Researcher: The target is a Rhodococcus protein containing a pyridoxamine 5'-phosphate oxidase N-terminal domain.

Its sequence: MTETAPSTLSIPDTVQKRLSDESVIWLTTVDRHGGPVPTPVWFLWSGESFLLFSQPGTAKLANITTRPRVAVNLEADSGGGHVAVFTGTAAVAEGVDDEWRRYVDKYEAGMRSLDYSPDAFRADYSVPVRVTPTRFRGW

The starting 74-residue minibinder: PDYDAIDYDALSPDELAQVTALIYSEQMQDAIENADALTGFEKKLFRESIRKVMKNSGEYIEPGFMEIFYEFLQ

Co-folded model of the target and the binder:
Amino acid sequence: MTETAPSTLSIPDTVQKRLSDESVIWLTTVDRHGGPVPTPVWFLWSGESFLLFSQPGTAKLANITTRPRVAVNLEADSGGGHVAVFTGTAAVAEGVDDEWRRYVDKYEAGMRSLDYSPDAFRADYSVPVRVTPTRFRGW
Amino acid sequence: PDYDAIDYDALSPDELAQVTALIYSEQMQDAIENADALTGFEKKLFRESIRKVMKNSGEYIEPGFMEIFYEFLQ
Repeated sequence: MTETAPSTLSIPDTVQKRLSDESVIWLTTVDRHGGPVPTPVWFLWSGESFLLFSQPGTAKLANITTRPRVAVNLEADSGGGHVAVFTGTAAVAEGVDDEWRRYVDKYEAGMRSLDYSPDAFRADYSVPVRVTPTRFRGW
Repeated sequence: PDYDAIDYDALSPDELAQVTALIYSEQMQDAIENADALTGFEKKLFRESIRKVMKNSGEYIEPGFMEIFYEFLQ
């Protein structure tokens, strides 16, 4: 990693609000052929990085093991014409207990609608992945 | 198109909406082509995202993309 400046990354206030409020972002990883593989995920924005939880054995985990550079983008919004894209690096995370509690606060209702307790969700989505953004582009 | 080369500040609102619709449409197409790798939960999120793109940018989405999206949502 040639540049790490998440605390100096300039993110517009409107985008920061979307990171707090919105349920889904798109994580794009790169497969062994150089192809982009976009996947929708639930996420927690920590103020500095994205934390998501994955099932083991997924394409996204295989891809980031050898090709950790990724993109993350917010979904199309109701205002139309707005895009927010981050690029950075992804890695399996450790020591995420405090962030897991915040993630549960954000998604507990969604978990219930899927007939998951938080513990059952965590057991199935057992691999925490951290995306550390280094660049932002938006309009 | 080279999205990194576009001067987005120079685009009219209509041109910006067209580029935005293309960006999201291409992302959804890539995701459909890789749908085998998605879990049931991820497919649920994906269908919701396609519906948002169709609702928010549908006026600007090319007919070929709309056909692909409609078929996937079946």

Where do they meet?

Modeller: Two binder helices cover target strands bearing Trp26, Pro40, Val83 and Trp139, plus the loop from Leu74 to His82. All structures and binding outcomes here are computed, not measured.

Researcher: Imagine the binder with p.Met28Val + p.Glu42Trp. How does its affinity compare?

Modeller: Predicted affinity is far lower, so the start remains the working design. Binder Met28 rests on target Trp26, and binder Glu42 forms a salt bridge with target Lys60. The variant cannot be placed reliably, so its contacts are unknown.

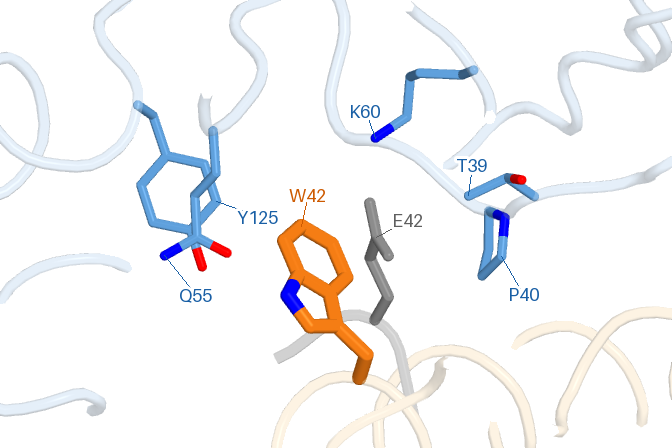
p.Glu42Trp, overlaid on the earlier pose near target Thr39 and Lys60, with the old side chain gray, the new orange and target residues blue. In every panel, a dashed line is a polar contact in that particular model; the discussion ignores those that don't recur across predictions.

Researcher: Does p.Ser57Tyr weaken binding?

Modeller: No, predicted binding strengthens, and this becomes the working design. Serine has no steady contact, whereas tyrosine lies against target Ala76, Gly79 and Gly81, hydrogen-bonding to Asp77 and the Gly81 backbone. Its longer reach may explain the gain.

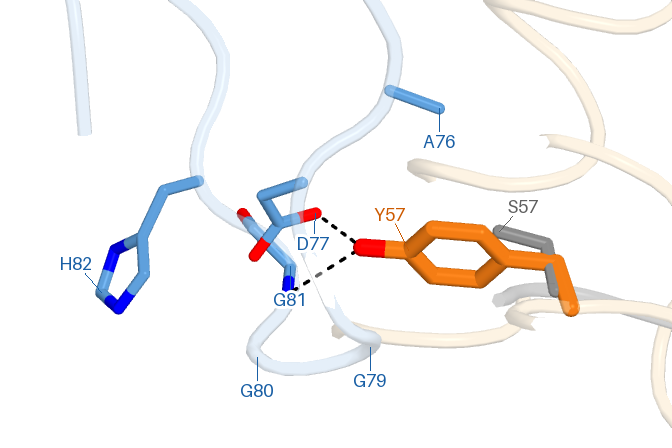
p.Ser57Tyr beside target Ala76, Asp77 and Gly81.

Researcher: Tell me what p.Ala31Leu does to affinity.

Modeller: It sharply lowers predicted affinity. Leucine keeps alanine's contact with target Trp26 and adds Pro38, but binder Ser49 loses its hydrogen bond to that tryptophan. The extra bulk probably disturbs a close fit.

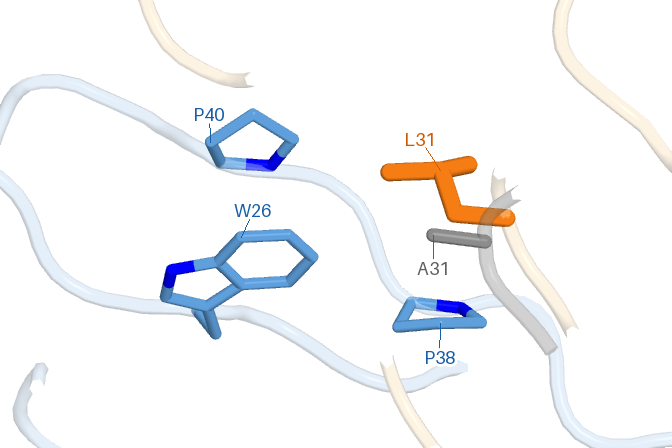
p.Ala31Leu beside target Trp26 and Pro38.

Researcher: How would a variant with p.Gly40Pro compare?

Modeller: Expected affinity is comparable. Neither residue, on the binder's second helix, touches the target consistently. Glycine stays.

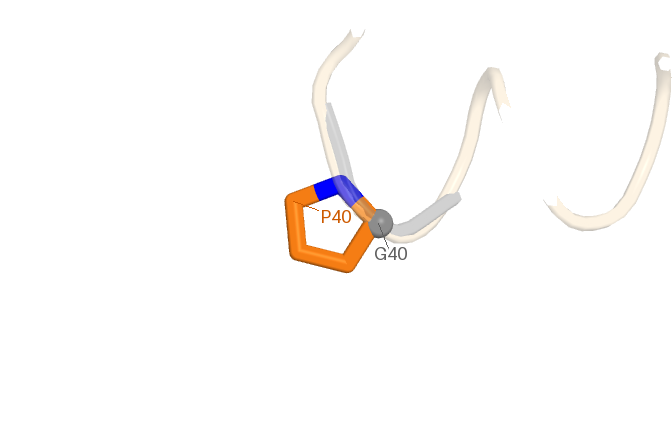
p.Gly40Pro, with no target residue close enough to draw.

Researcher: Does p.Asn34Ile + p.Leu45Tyr weaken binding?

Modeller: Yes, greatly, in the prediction. Isoleucine keeps asparagine's contact with target Val37. Tyrosine loses leucine's contact with target Val41 and hydrogen-bonds to Trp42. A hydroxyl may suit this greasy patch poorly, but either replacement could be responsible.

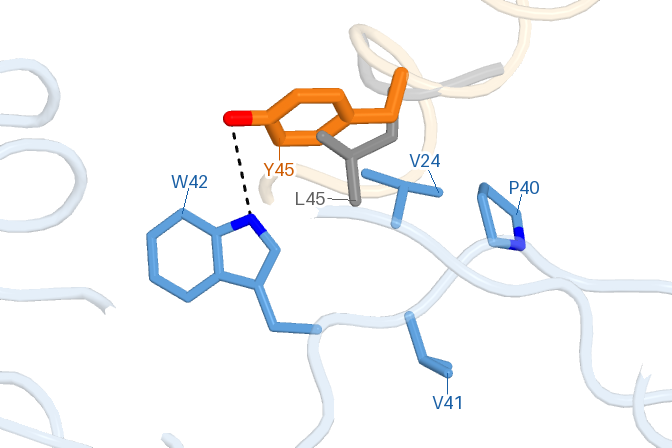
p.Leu45Tyr among target Val24, Pro40, Val41 and Trp42.

Researcher: What does p.Tyr24Trp do to affinity?

Modeller: It lowers modelled affinity. Tryptophan still lies against target Glu75 and Ala76 and adds Val83, but tyrosine's hydrogen bonds to the Glu75 and His82 backbone disappear. That suggests the hydroxyl matters more than a larger ring.

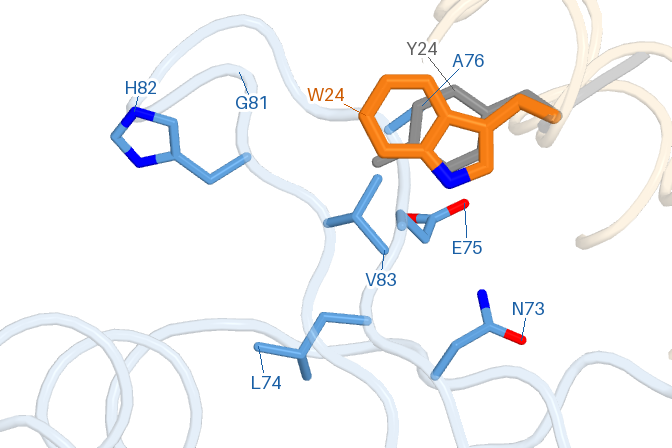
p.Tyr24Trp near target Glu75, His82 and Val83.

Researcher: Suppose the working design carries p.Asn34Trp + p.Ser49His. How does it compare?

Modeller: Its computed affinity is much lower. Asparagine touches target Val37, while serine hydrogen-bonds to target Trp26 and Glu75. The larger replacements may crowd the interface, but there is no dependable pose to confirm it.

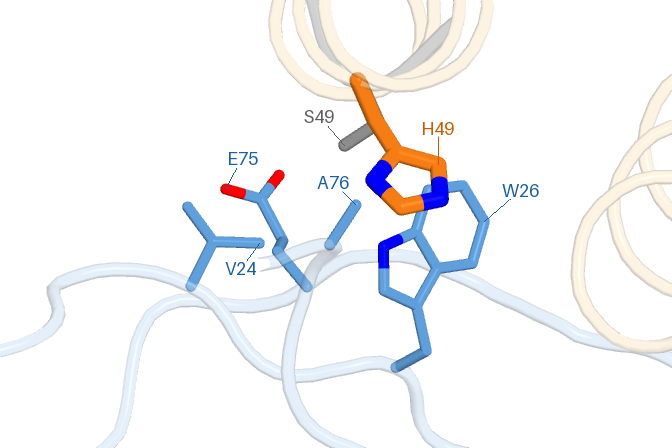
p.Ser49His near target Trp26 and Glu75.

Researcher: Does p.Ala31Tyr weaken binding?

Modeller: Yes, it is predicted to. Tyrosine keeps target Trp26, adds Pro38 and hydrogen-bonds to Asn73, yet binder Gln27, Met28 and Asp30 lose contacts. Like leucine here, it seems too bulky.

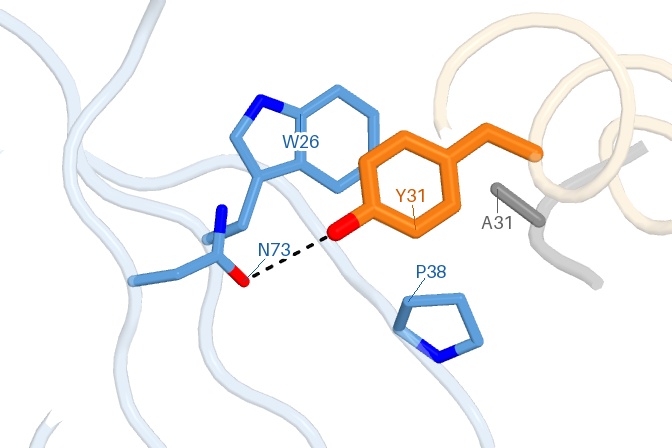
p.Ala31Tyr beside target Trp26, Pro38 and Asn73.

Researcher: Tell me the effect of p.Leu45Ile + p.Tyr57Ser.

Modeller: Predicted affinity falls steeply. Isoleucine misses target Val41, which leucine reaches, and serine gives up tyrosine's hold on the target loop, only grazing Gly80. Undoing the earlier gain probably contributes, leaving isoleucine's share uncertain.

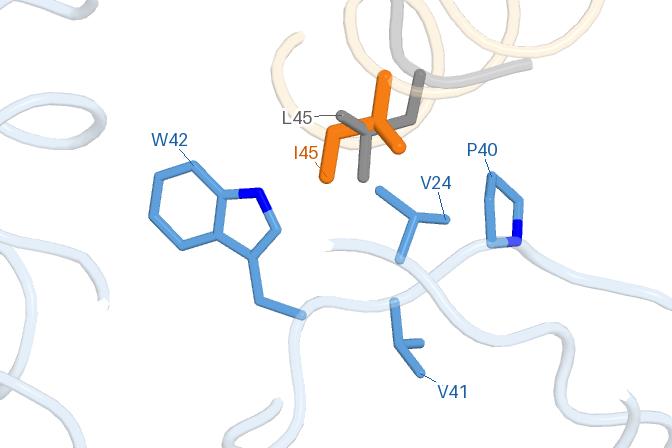
p.Leu45Ile among target Val24, Pro40, Val41 and Trp42.

Researcher: Imagine p.Ile23Phe + p.Ala37Ser. How does affinity compare?

Modeller: It is predicted to be higher, and both replacements join the working design. Isoleucine meets only target Trp139, whereas phenylalanine also covers Asn73, Val83 and Val85. Binder residue 37 hardly reaches the target either way, so the ring is the likelier, though unproven, cause.

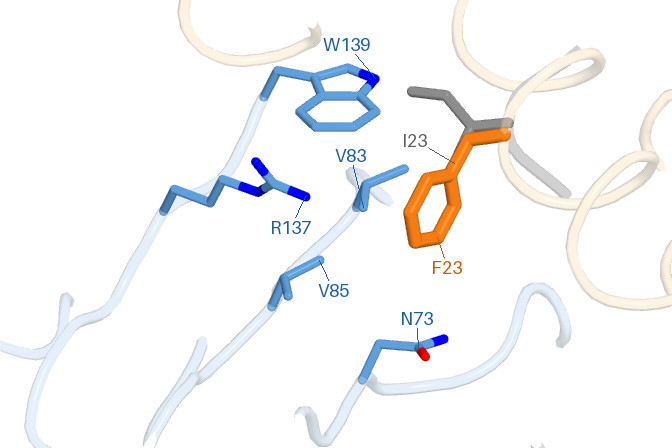
p.Ile23Phe near target Asn73, Val83, Val85 and Trp139.

Researcher: Does p.Phe23Leu weaken binding?

Modeller: Yes, modelled binding weakens. Of phenylalanine's target partners, leucine retains only Trp139, from which binder Tyr3 and Val19 also withdraw. This supports the idea that an aromatic ring spans this largely hydrophobic surface better.

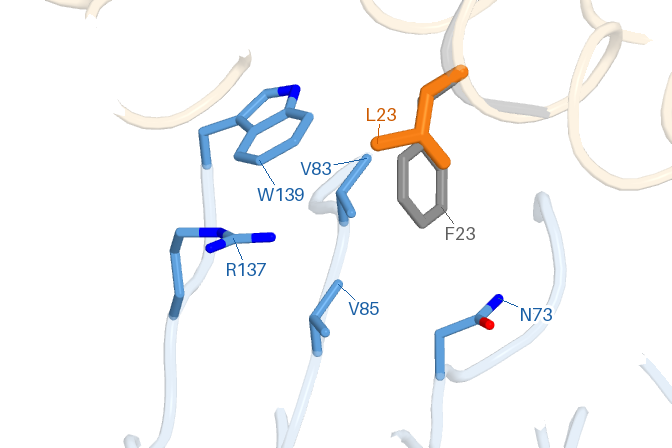
p.Phe23Leu near target Val83, Val85 and Trp139.

Researcher: What does p.Lys52Arg + p.Tyr57Val do to affinity?

Modeller: It leaves predicted affinity about unchanged, and neither is kept. Arginine trades lysine's salt bridge with target Glu75 for packing against Glu75 and Ala76. Valine merely brushes target Gly81. The contacts don't explain why losing tyrosine's hold costs so little.

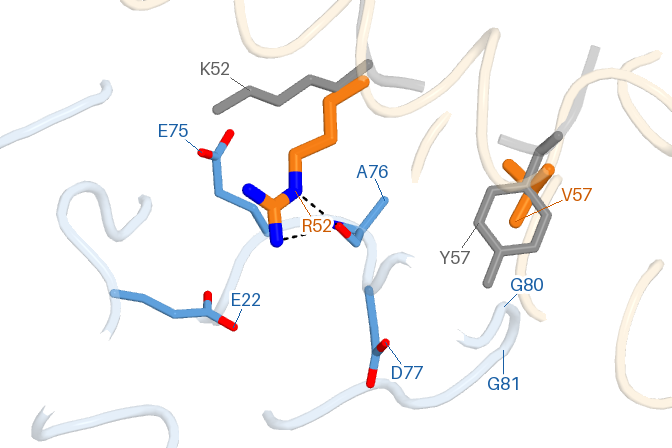
p.Lys52Arg + p.Tyr57Val near target Glu75, Ala76 and Gly81.

Researcher: How would p.Ser49Ile + p.Lys52Tyr compare?

Modeller: Expected affinity is lower. Isoleucine lies against target Trp26 and Pro40, and tyrosine hydrogen-bonds to target Ser78. However, serine's hydrogen bonds and lysine's salt bridge vanish, plausibly leaving target Glu75 short of polar partners.

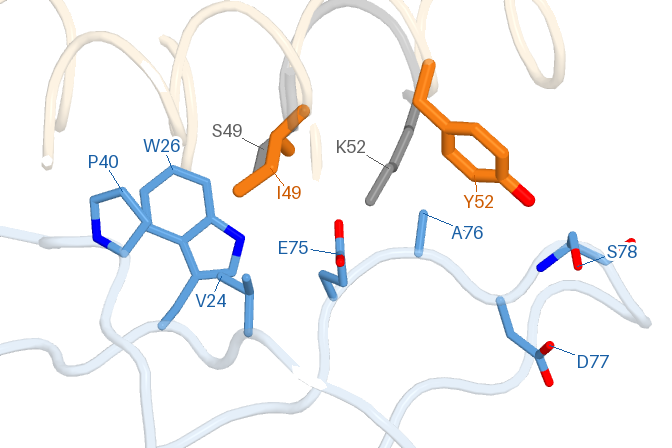
p.Ser49Ile + p.Lys52Tyr near target Trp26, Glu75 and Ser78.

Researcher: Does p.Ala17Arg + p.Phe46Ala weaken binding?

Modeller: No, it strengthens predicted binding, and the working design takes both. Arginine just reaches target Gly79 from a position previously without steady contact. Binder Ala46 touches target Trp26, as phenylalanine does. Less bulk there may ease the fit, but the contacts change too little to say.

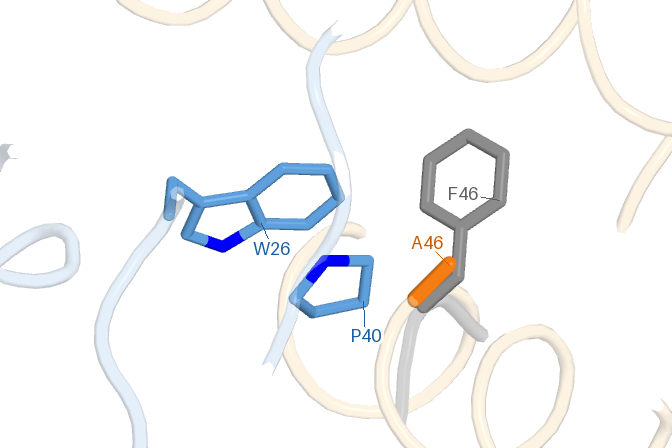
p.Phe46Ala beside target Trp26 and Pro40.

Researcher: Tell me what p.Met28Ile does.

Modeller: Computed affinity stays level, and methionine remains. Isoleucine loses the contact with target Trp26, perhaps offset by binder Ala31 and Ala46 settling against target Pro38 and Pro40, respectively.

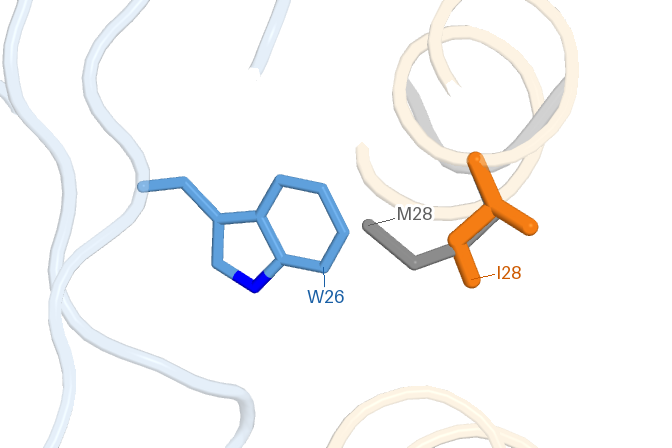
p.Met28Ile beside target Trp26.

Researcher: Picture a variant with p.Glu42Asp + p.Leu45Phe. How does it compare?

Modeller: Predicted affinity is similar, so neither carries forward. Aspartate preserves the salt bridge to target Lys60. Phenylalanine holds target Pro40 and Trp42 but loses Val24 and Val41. Conserving charge and hydrophobicity may be enough.

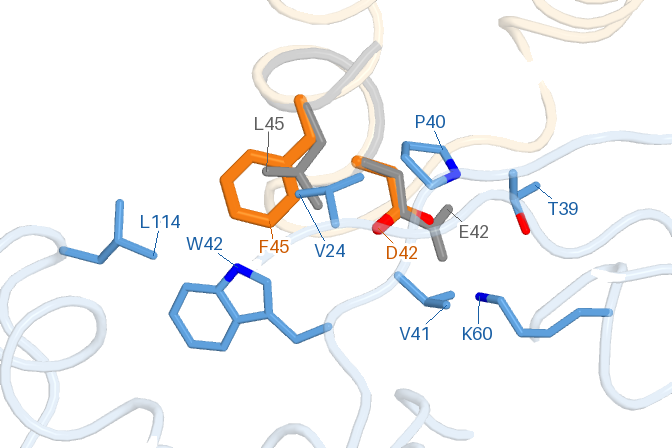
p.Glu42Asp + p.Leu45Phe near target Pro40, Trp42 and Lys60.

Researcher: Does p.Arg17Gly weaken binding?

Modeller: No, modelled binding looks unaffected, and arginine stays. Glycine loses only a glancing contact with target Gly79. This points to binder Ala46 as the source of the earlier paired gain.

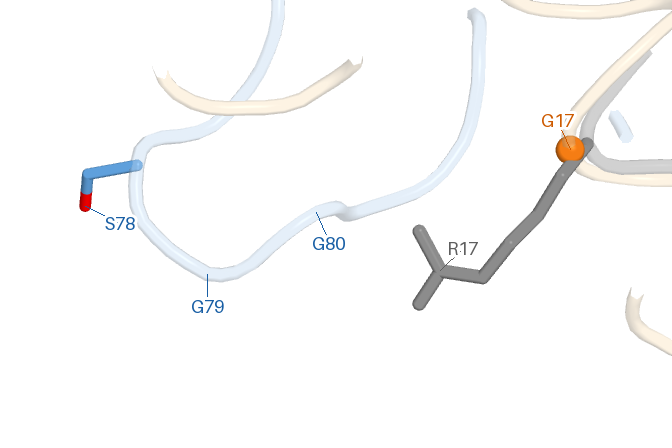
p.Arg17Gly near target Ser78, Gly79 and Gly80.

Researcher: What does p.Val19Leu + p.Tyr57Thr do to affinity?

Modeller: Expected affinity is roughly unchanged, and neither is adopted. Threonine loses tyrosine's contacts with target Ala76, Asp77 and Gly80. Leucine rests against target Trp139, which valine only skims, and that may compensate.

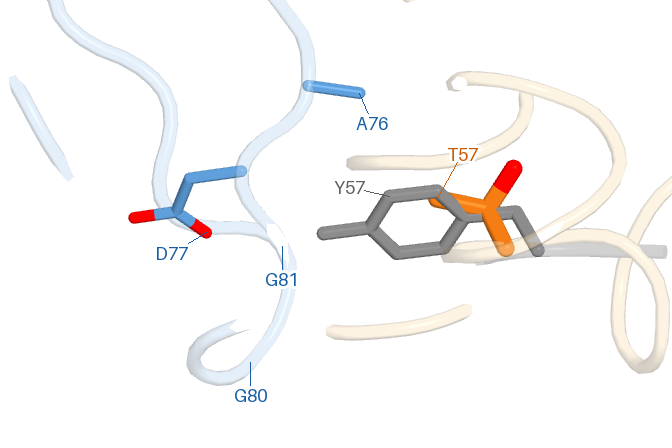
p.Tyr57Thr near target Ala76, Asp77 and Gly80.

Researcher: Imagine p.Phe23Tyr + p.Glu42Asp. How does affinity compare?

Modeller: It is comparable in the prediction, so the working design stands. Tyrosine keeps target Asn73, Val83 and Trp139 but loses Val85. Aspartate here lacks glutamate's salt bridge to target Lys60. New hydrogen bonds from binder Arg17, Thr20 and Tyr24 to the target loop's backbone may balance those losses.

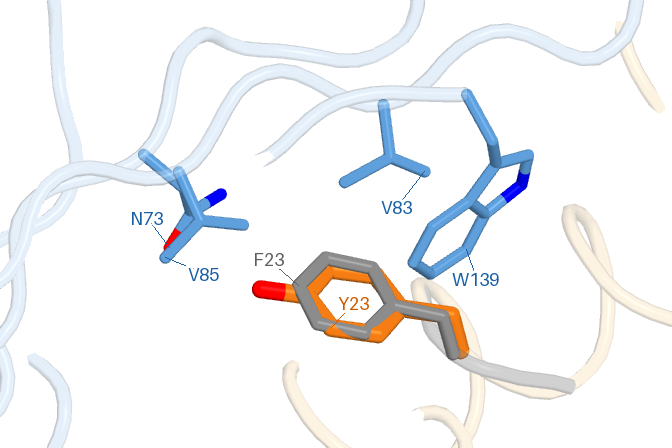
p.Phe23Tyr near target Asn73, Val83, Val85 and Trp139.

Researcher: Which design is best overall?

Modeller: The one carrying p.Ala17Arg + p.Ile23Phe + p.Ala37Ser + p.Phe46Ala + p.Ser57Tyr. It is predicted to bind far better than the start, with a confidently modelled interface.

Its sequence: PDYDAIDYDALSPDELRQVTALFYSEQMQDAIENADSLTGFEKKLARESIRKVMKNYGEYIEPGFMEIFYEFLQ

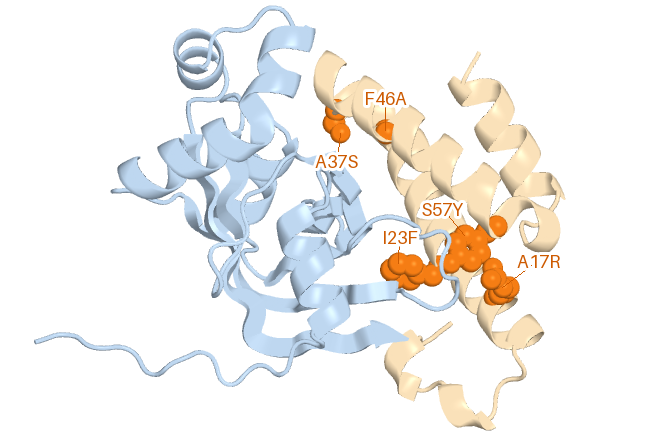
The final complex, with the target pale blue, the binder pale orange and side chains that differ from the start as orange spheres.

Researcher: What does this target want from a binder?

Modeller: On the binder's first helix, the predictions favor an aromatic ring at 23 over target Val83 and Trp139, tyrosine at 24 to hydrogen-bond with the target loop's backbone, and a small alanine at 31 against target Trp26.

On the second helix, they favor tyrosine over serine at 57, although valine and threonine are tolerated alongside other replacements. Paired replacements also suggest an acidic residue at 42 near target Lys60, leucine or phenylalanine at 45 against target Pro40 and Trp42, and alanine at 46. Serine at 49 and a basic residue at 52 appear to suit target Glu75.

They disfavor aliphatic residues at binder position 23, tryptophan at 24, and bulk at 31 and probably 49. Around target Trp26 especially, a larger side chain can gain contacts of its own while costing its neighbours theirs.